Mutations in a nanobody designed against a SnoaL-like protein

The target is a SnoaL-like protein from Allonocardiopsis opalescens.

Target sequence: MMSEFNEAAVHTAVRGWYAALDRHDDVGAVLPYVVDEGFEMHMPEGVFYGRTGFLEWYERVVNTFFDEEHTVERVDVSFLGEETAKVAVRVNWQARVWEPPEPVSSWLGFDARQTWTVVWQDDSVRVRRYVIEGLEAMPGSAPL

Starting nanobody, numbered sequentially along the chain: EVQLVESGGGLVQAGGSLRLSCVASGITVRLHMIAWYRQPPGNERDWVATIFYRSTSYADSVKGRFTVSRDNAKNTLYLQMNSLEPEDTATYYCWDAANEIWGQGTLVTVSS

In silico complex, binder last:
């Protein structure tokens, strides 16, 4: 399949990333969305580096949150060169968490502002840097 | 009205252990994302560990040596620090993500 590094490819990767996260896909299906080396992820719970950091983050995500739903609301792409882009993402994130002995789970609902750095690698868009810039709680959300 | 108060810091020899406490008021630690950070002398704050519901995460530099936990009845977080090294010398802070509130810190000095 021929592919090009353009806005459409970035939009496809962004939406594919969140769809894979919502399904809790096997990590082998999620790894192709990130770079082989130099990955970093700046999350509310900490800063994760490299493939090892990504794998640890993903394991915690799939073991902590359930009923995840990401709704992408805006993707703004700014190309920095032939093979690099900065991506501003606005995404609504909803999920549930549960802590014994609570009788029911708690709902989390947040509007997230994110900045990604993506690169064109192996005919695909891959994330090099993933940063949560801010999270705004929806009314009724449990605290993060 | 949210307050976090750290304690348990002090002077310890390399290879030793300390347990830090972070007592919270105005929040329920069981239901909040709370982290430990540390600030070495003359440096910026570095993330150390986070607890949220059943999830714990650790910075690479402390993995296997430090353990974060909580006592929900006492509304307190703990940082168990084992196999301490001089590089662990820092002021340790707890941080509540939801309110973006820091404690005042507790100093840990690890001597050779």
């Amino acid at each position: 399949m021929m592919s090009e590094f353009n806005e459409a490819a970035v939009h496809t990767a962004v939406r594919g990333w969140y769809a894979a996260l919502d399904r809790h896909d096997d990590v082998g299906a999620v790894l192709p969305y990130v770079v082989d080396e130099g990955f970093e992820m700046h999350m509310p719970e900490g800063v994760f580096y490299g493939r090892t950091g990504f794998l640890e983050w993903y394991e915690r995500v799939v073991n902590t949150f359930f009923d995840e739903e990401h709704t992408v609301e805006r993707v703004d792409v700014s190309f920095l060169g032939e093979e690099t882009a900065k991506v501003a993402v606005r995404v609504n994130w909803q999920a549930r968490v549960w802590e014994p002995p609570e009788p029911v789970s708690s709902w989390l609902g947040f509007d997230a502002r994110q900045t990604w750095t993506v690169v064109w690698q192996d005919d695909s868009v891959r994330v090099r840097r993933y940063v949560i810039e801010g999270l705004e709680a929806m009314p009724g959300s449990a605290p993060l | 009205e949210v307050q976090l108060v750290e304690s348990g810091g002090g002077l310890v020899q390399a290879g030793g252990s300390l347990r830090l406490s972070c007592v919270a008021s105005g929040i329920t630690v069981r239901l909040h994302m709370i982290a430990w950070y540390r600030q070495p002398p003359g440096n910026e704050r570095d993330w150390v560990a986070t607890i949220f519901y059943r999830s714990t995460s650790y910075a690479d530099s402390v993995k296997g040596r430090f353990t974060v936990s909580r006592d929900n009845a006492k509304n307190t977080l703990y940082l168990q620090m084992n196999s301490l090294e001089p590089e662990d010398t820092a002021t340790y802070y707890c941080w509540d993500a939801a309110n973006e509130i820091w404690g005042q810190g507790t100093l840990v000095t690890v001597s050779s």

All structures and binding outcomes described here are computed predictions, and none has been measured in an experiment.

The first mutant is Thr28Asp/His32Tyr, in the binder's CDR1. Thr28 has no lasting contact with the target, while His32 rests against target Pro143. The mutant is predicted to bind better than the starting design and becomes the template for further mutations. Asp28 likewise finds no steady partner, Tyr32 keeps the Pro143 contact, and binder Arg54 now meets target Pro100. The larger ring may cover the proline better, but the effects of the two mutations cannot be separated.

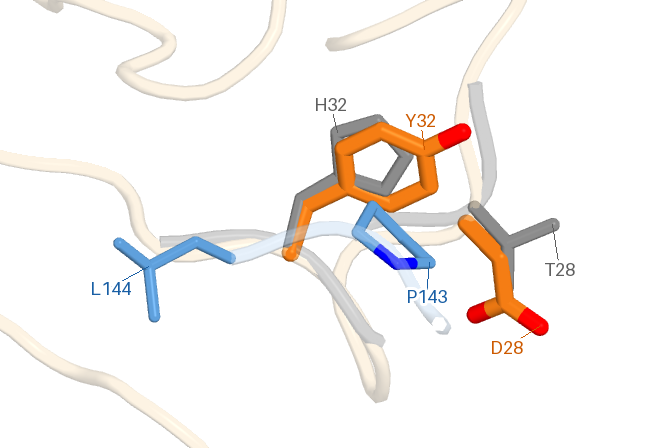
Thr28Asp/His32Tyr with target Pro143 and Leu144, showing old side chains in gray, new ones in orange and target residues in blue. Only one of the repeated predictions is pictured each time, with dashes for its possible hydrogen bonds; the discussion ignores those that don't recur across predictions.

Tyr32Asn/Tyr53Glu replaces two binder rings: Tyr32, on target Pro143, and Tyr53 in CDR2, which lies against target Val97, Trp98 and Glu99. Predicted affinity falls sharply relative to the template. No reliable pose emerges, so the new contacts are unknown. Both replacements offer less packing surface, and Glu53 may also be repelled by target Glu99.

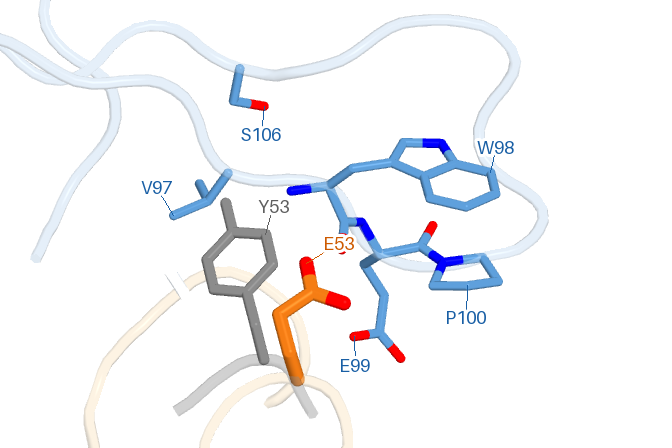
Tyr53Glu laid onto the template's pose, with target Val97, Trp98 and Glu99.

Tyr53Leu changes only the tyrosine that meets target Val97, Trp98 and Glu99. This mutant is expected to be a much weaker binder, and it cannot be placed on the target with confidence. Hydrophobicity alone seems insufficient here, perhaps because leucine is short and lacks a polar tip.

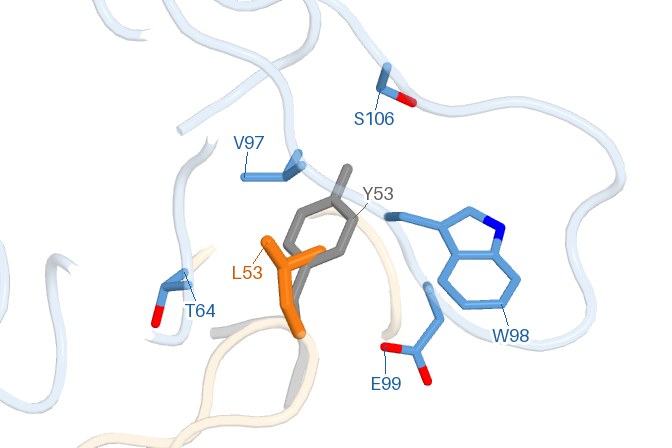
Tyr53Leu overlaid on the template's pose beside target Val97, Trp98 and Glu99.

Tyr32His/Tyr53Trp returns histidine to the position on target Pro143 and enlarges the ring against target Val97, Trp98 and Glu99. Predicted binding is greatly reduced. His32 still touches the proline, while Trp53 keeps target Val97 and Glu99 but loses Trp98. The bulky indole may fit this surface poorly, although undoing His32Tyr could account for part of the loss.

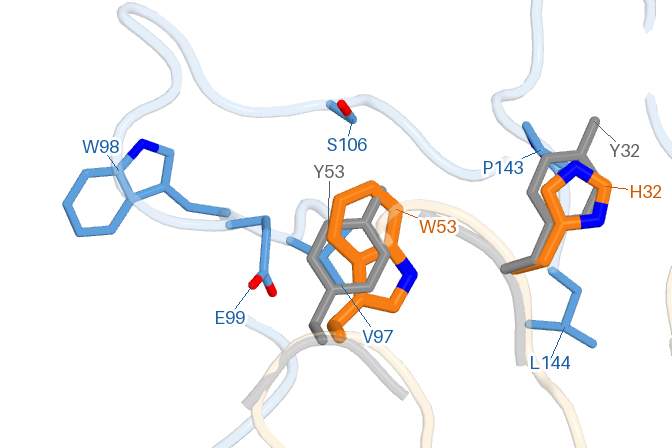
Tyr32His/Tyr53Trp with target Val97, Trp98, Glu99 and Pro143.

In Arg30Leu/Trp95Met, the residues replaced are CDR1 Arg30, which forms a salt bridge with target Glu102, and CDR3 Trp95, which only grazes target Pro44. Predicted affinity is far lower, and the pose is uncertain. Leucine cannot form the salt bridge, which is one plausible cause. Removing the tryptophan could also disturb the binder's own packing.

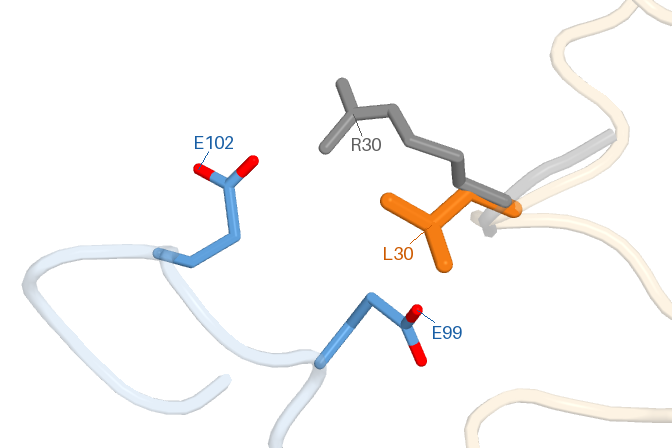
Arg30Leu placed on the template's pose, with target Glu99 and Glu102.

Tyr32Asp/Ala98Phe alters two binder residues near the target's C terminus. Tyr32 sits on target Pro143, and Ala98 in CDR3 brushes target Pro143 and Leu144. The mutant is predicted to bind much worse, with no dependable model of the complex. A carboxylate is probably a poor partner for the proline, and phenylalanine may be too large for position 98.

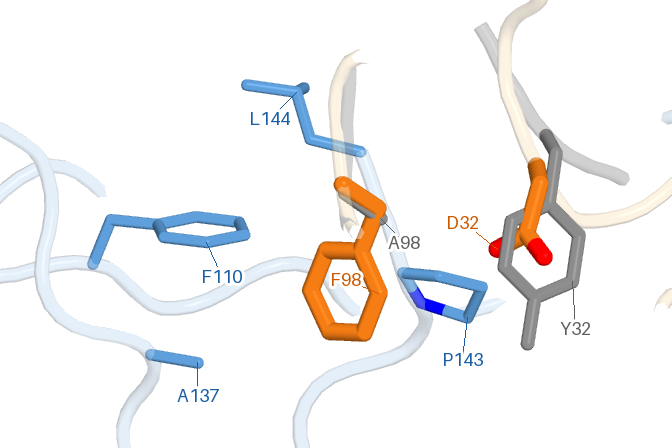
Tyr32Asp/Ala98Phe laid onto the template's pose near target Phe110, Pro143 and Leu144.

Thr50Pro/Ser55Glu changes two small hydroxyl residues in CDR2. Thr50 lies against target Glu45 and hydrogen-bonds to its backbone, and Ser55 hydrogen-bonds to target Thr64. Predicted affinity drops steeply, and the binder's placement is unresolved. Proline cannot donate a hydrogen bond and may distort the strand, while glutamate may be too long to stand in for serine. Either could explain the result.

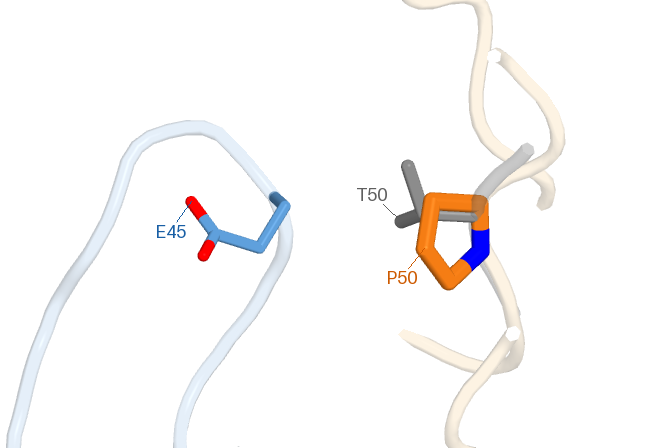
Thr50Pro overlaid on the template's pose next to target Glu45.

Tyr53Leu/Ser55Asn replaces the tyrosine on target Val97, Trp98 and Glu99 together with the serine bonded to target Thor64. It is expected to be a far weaker binder than the template and has no trustworthy pose. Tyr53Leu alone already causes a large predicted loss, so this says little about asparagine at binder position 55.

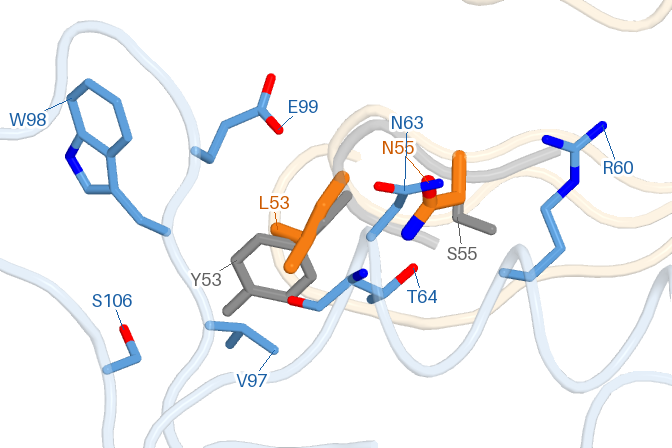
Tyr53Leu/Ser55Asn on the template's pose, with target Thr64, Val97, Trp98 and Glu99.

Tyr53Lys puts a flexible, positive side chain where the ring meets target Val97, Trp98 and Glu99. Predicted binding is strongly reduced, and no new contacts can be assigned with confidence. Despite the nearby target glutamates, a positive charge by itself appears insufficient. Lysine may lack the flat surface needed to lie along this stretch.

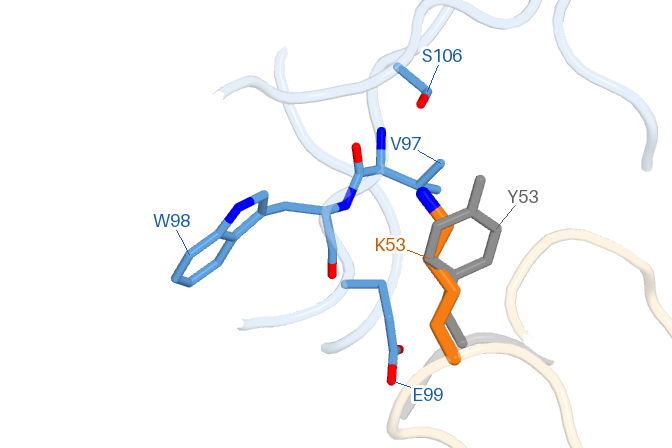
Tyr53Lys laid onto the template's pose beside target Val97, Trp98 and Glu99.

Tyr32Arg/Thr50Pro exchanges the ring on target Pro143 and the threonine bonded to the backbone of target Glu45. Predicted affinity is much lower, with no reliable pose. Both mutants containing Thr50Pro fare badly, which casts suspicion on that mutation, but neither tests it alone. The template still carries only Thr28Asp/His32Tyr.

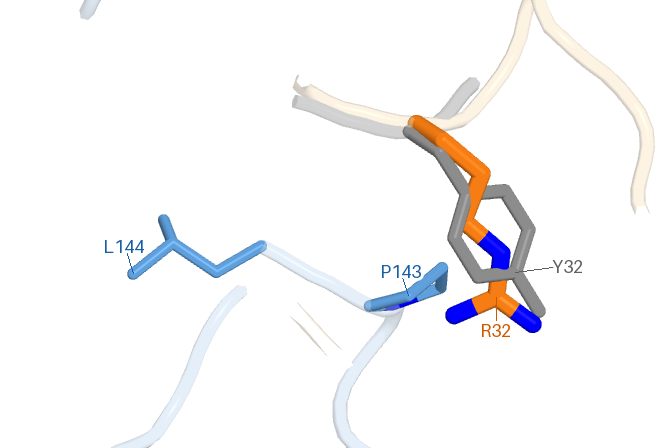
Tyr32Arg placed on the template's pose, with target Pro143 and Leu144.

Ala97Phe/Ala98Gly changes adjacent alanines in the binder's CDR3. Ala97 makes only glancing contact with target Leu144, as Ala98 does with target Pro143 and Leu144. Predicted affinity rises greatly, and this mutant becomes the template. Phe97 settles against target Pro44, Leu135 and Leu144, Gly98 just brushes that last leucine, and binder Arg30 gains contact with target Glu99. The ring probably covers a hydrophobic patch that alanine is too small to fill. Glycine may give it room, though that is not tested separately.

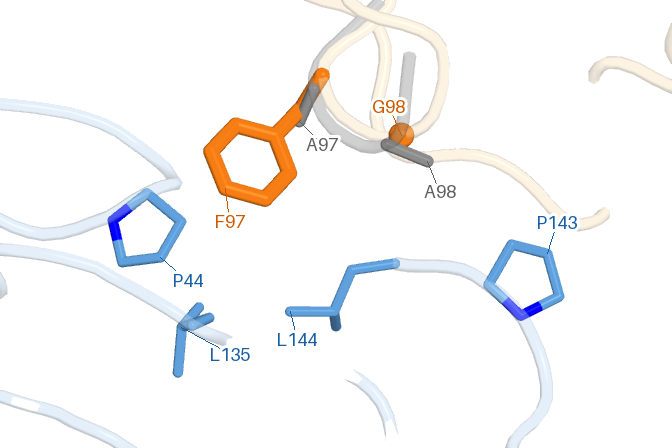
Ala97Phe/Ala98Gly with target Pro44, Leu135, Pro143 and Leu144.

Phe52Leu replaces the CDR2 ring that contacts target Thr64, Phe65 and Leu144. Compared with the new template, the mutant is predicted to bind far worse, and its pose is uncertain. Leucine is also hydrophobic, so the loss suggests a need for the ring's reach and flat shape, possibly for aromatic packing with target Phe65.

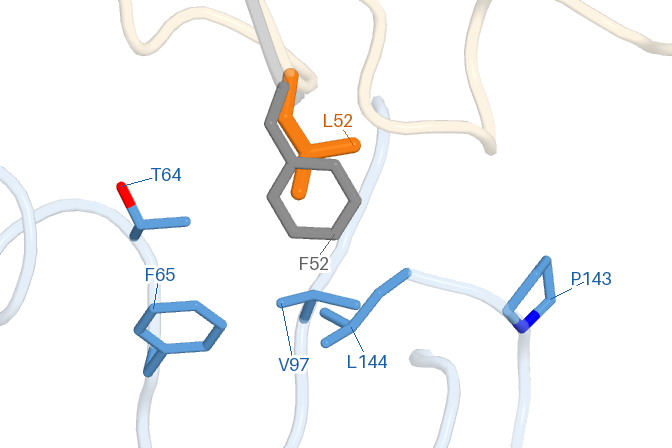
Phe52Leu overlaid on the template's pose among target Thr64, Phe65 and Leu144.

Phe52Val puts a smaller, beta-branched residue in place of the same ring on target Thr64, Phe65 and Leu144. Predicted binding is again greatly reduced, without a dependable pose. Like leucine, valine probably cannot span the gap between the target's Thr64 and its terminal Leu144.

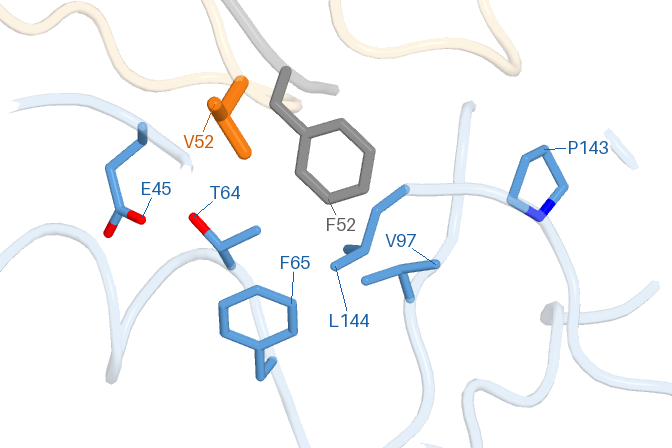
Phe52Val on the template's pose, with target Thr64, Phe65 and Leu144.

Ser57Thr/Phe97Leu combines changes in CDR2 and CDR3. Ser57 touches target Phe48 and hydrogen-bonds to target Arg60, while Phe97 covers target Pro44, Leu135 and Leu144. The mutant is expected to be a much weaker binder. Thr57 rests against both of the serine's partners, but its hydrogen bond goes to the backbone of target Glu45. Leu97 no longer reaches target Leu135, and binder Asp60 is no longer close to the like-charged target Glu56. Poorer coverage of the hydrophobic patch may outweigh any relief from repulsion, though the threonine could share the blame.

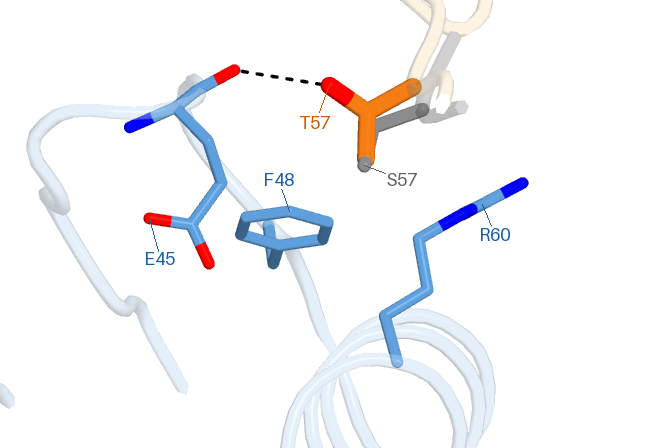
Ser57Thr with target Glu45, Phe48 and Arg60.

Tyr53Arg/Phe97Ala replaces the tyrosine on target Val97, Trp98 and Glu99 and the phenylalanine on target Pro44, Leu135 and Leu144. Predicted affinity falls far below the template's. Ala97 has no lasting target contact, while Arg53 keeps target Val97 and Glu99 and forms a salt bridge with target Glu102. Binder Arg54 gains contact with target Glu99, including a backbone hydrogen bond, as binder Arg30 and Arg70 lose theirs. The uncovered hydrophobic patch is a likely cause, but this mutant alone cannot establish that.

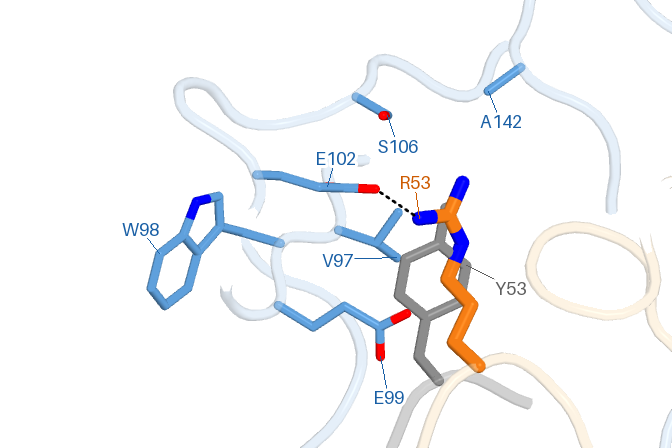
Tyr53Arg with target Val97, Trp98, Glu99 and Glu102.

Phe52Met/Tyr53Thr changes the neighboring CDR2 rings, the first on target Thr64, Phe65 and Leu144 and the second on target Val97, Trp98 and Glu99. The mutant is predicted to bind worse. It adopts a different pose, with Met52 against target Glu45 and Leu144. Thr53 touches target Pro143 and forms a backbone-to-backbone hydrogen bond with target Leu144. The shift suggests that the large side chains at these positions help set the binder's orientation.

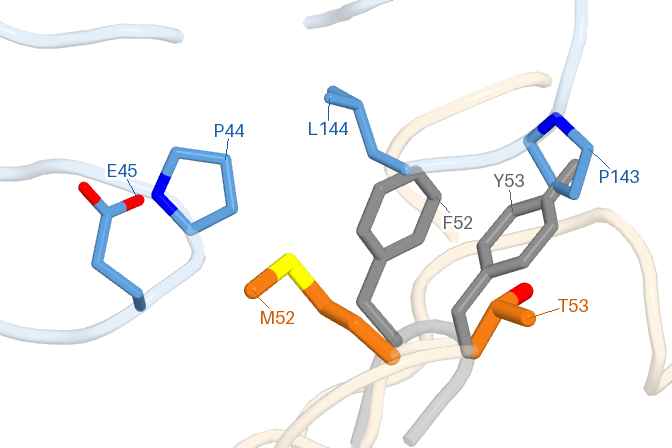
Phe52Met/Tyr53Thr with the template laid onto the new pose, beside target Pro44, Glu45, Pro143 and Leu144.

Tyr53Arg on its own replaces the ring against target Val97, Trp98 and Glu99, leaving binder Phe97 in place. Predicted binding is improved, and the mutation is kept. Arg53 lies against target Val97 and Glu99 and adds a salt bridge to target Glu102. Binder Arg54 gains packing and a backbone hydrogen bond with target Glu99, which loses its contact with binder Arg30 and its salt bridge with binder Arg70. Arginine's long chain and flat, charged end may combine packing and charge pairing in a way lysine cannot, although lysine was tried on an earlier template. This mutant differs from Tyr53Arg/Phe97Ala only at binder position 97, which isolates a large predicted contribution from Phe97.

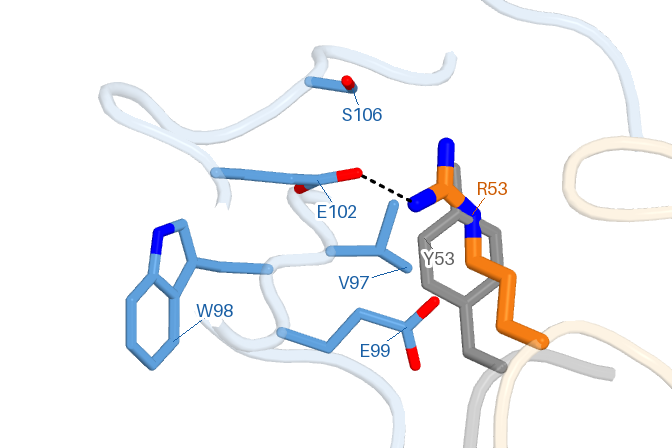
Tyr53Arg with target Val97, Trp98, Glu99, Glu102 and Ser106.

The best design overall is this last mutant, which carries Thr28Asp/His32Tyr/Tyr53Arg/Ala97Phe/Ala98Gly. It is expected to be a much stronger binder than the starting nanobody, and its interface is predicted with confidence.

Final sequence: EVQLVESGGGLVQAGGSLRLSCVASGIDVRLYMIAWYRQPPGNERDWVATIFRRSTSYADSVKGRFTVSRDNAKNTLYLQMNSLEPEDTATYYCWDFGNEIWGQGTLVTVSS

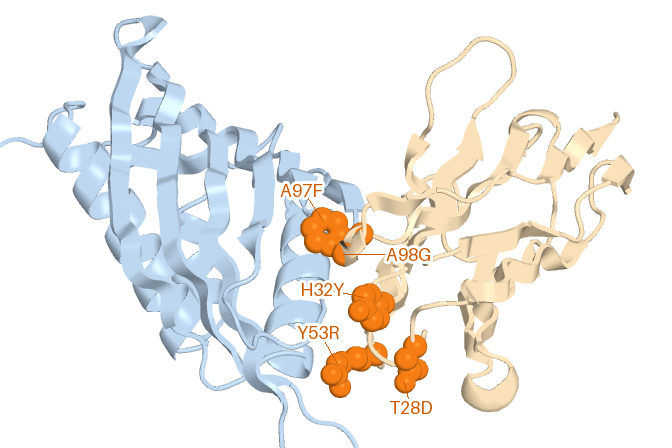
The whole final complex, with the target in pale blue, the binder in pale orange and the side chains that differ from the start as orange spheres.

The predictions favor a binder with phenylalanine at both positions 52 and 97, each touching the target's terminal Leu144. Binder Phe97 also covers target Pro44 and Leu135, while binder Phe52 reaches target Thr64 and Phe65. At binder position 53 they favor arginine, followed by tyrosine, apparently because a long side chain with a flat, polar end suits target Val97 and Glu99. The acidic loop there is matched in the final model by salt bridges from binder Arg30 and Arg53 to target Glu102, and from binder Arg54 to target Glu99.

Support is less direct for the binder's Tyr32 on target Pro143, Arg30, a small residue at 98, and small hydroxyl residues at 50, 55 and 57, since these positions change only in double mutants. Binder Met33 and Trp47 contact the target stretch from Pro44 to Phe48, and binder Lys63 pairs with target Glu56, but their preferences are untested.

The predictions argue most clearly against leucine or valine at binder position 52, leucine or lysine at 53, and alanine at 97. With less certainty, they also disfavor proline at 50, leucine at 97, glutamate, threonine or tryptophan at 53, and removing the ring at 32.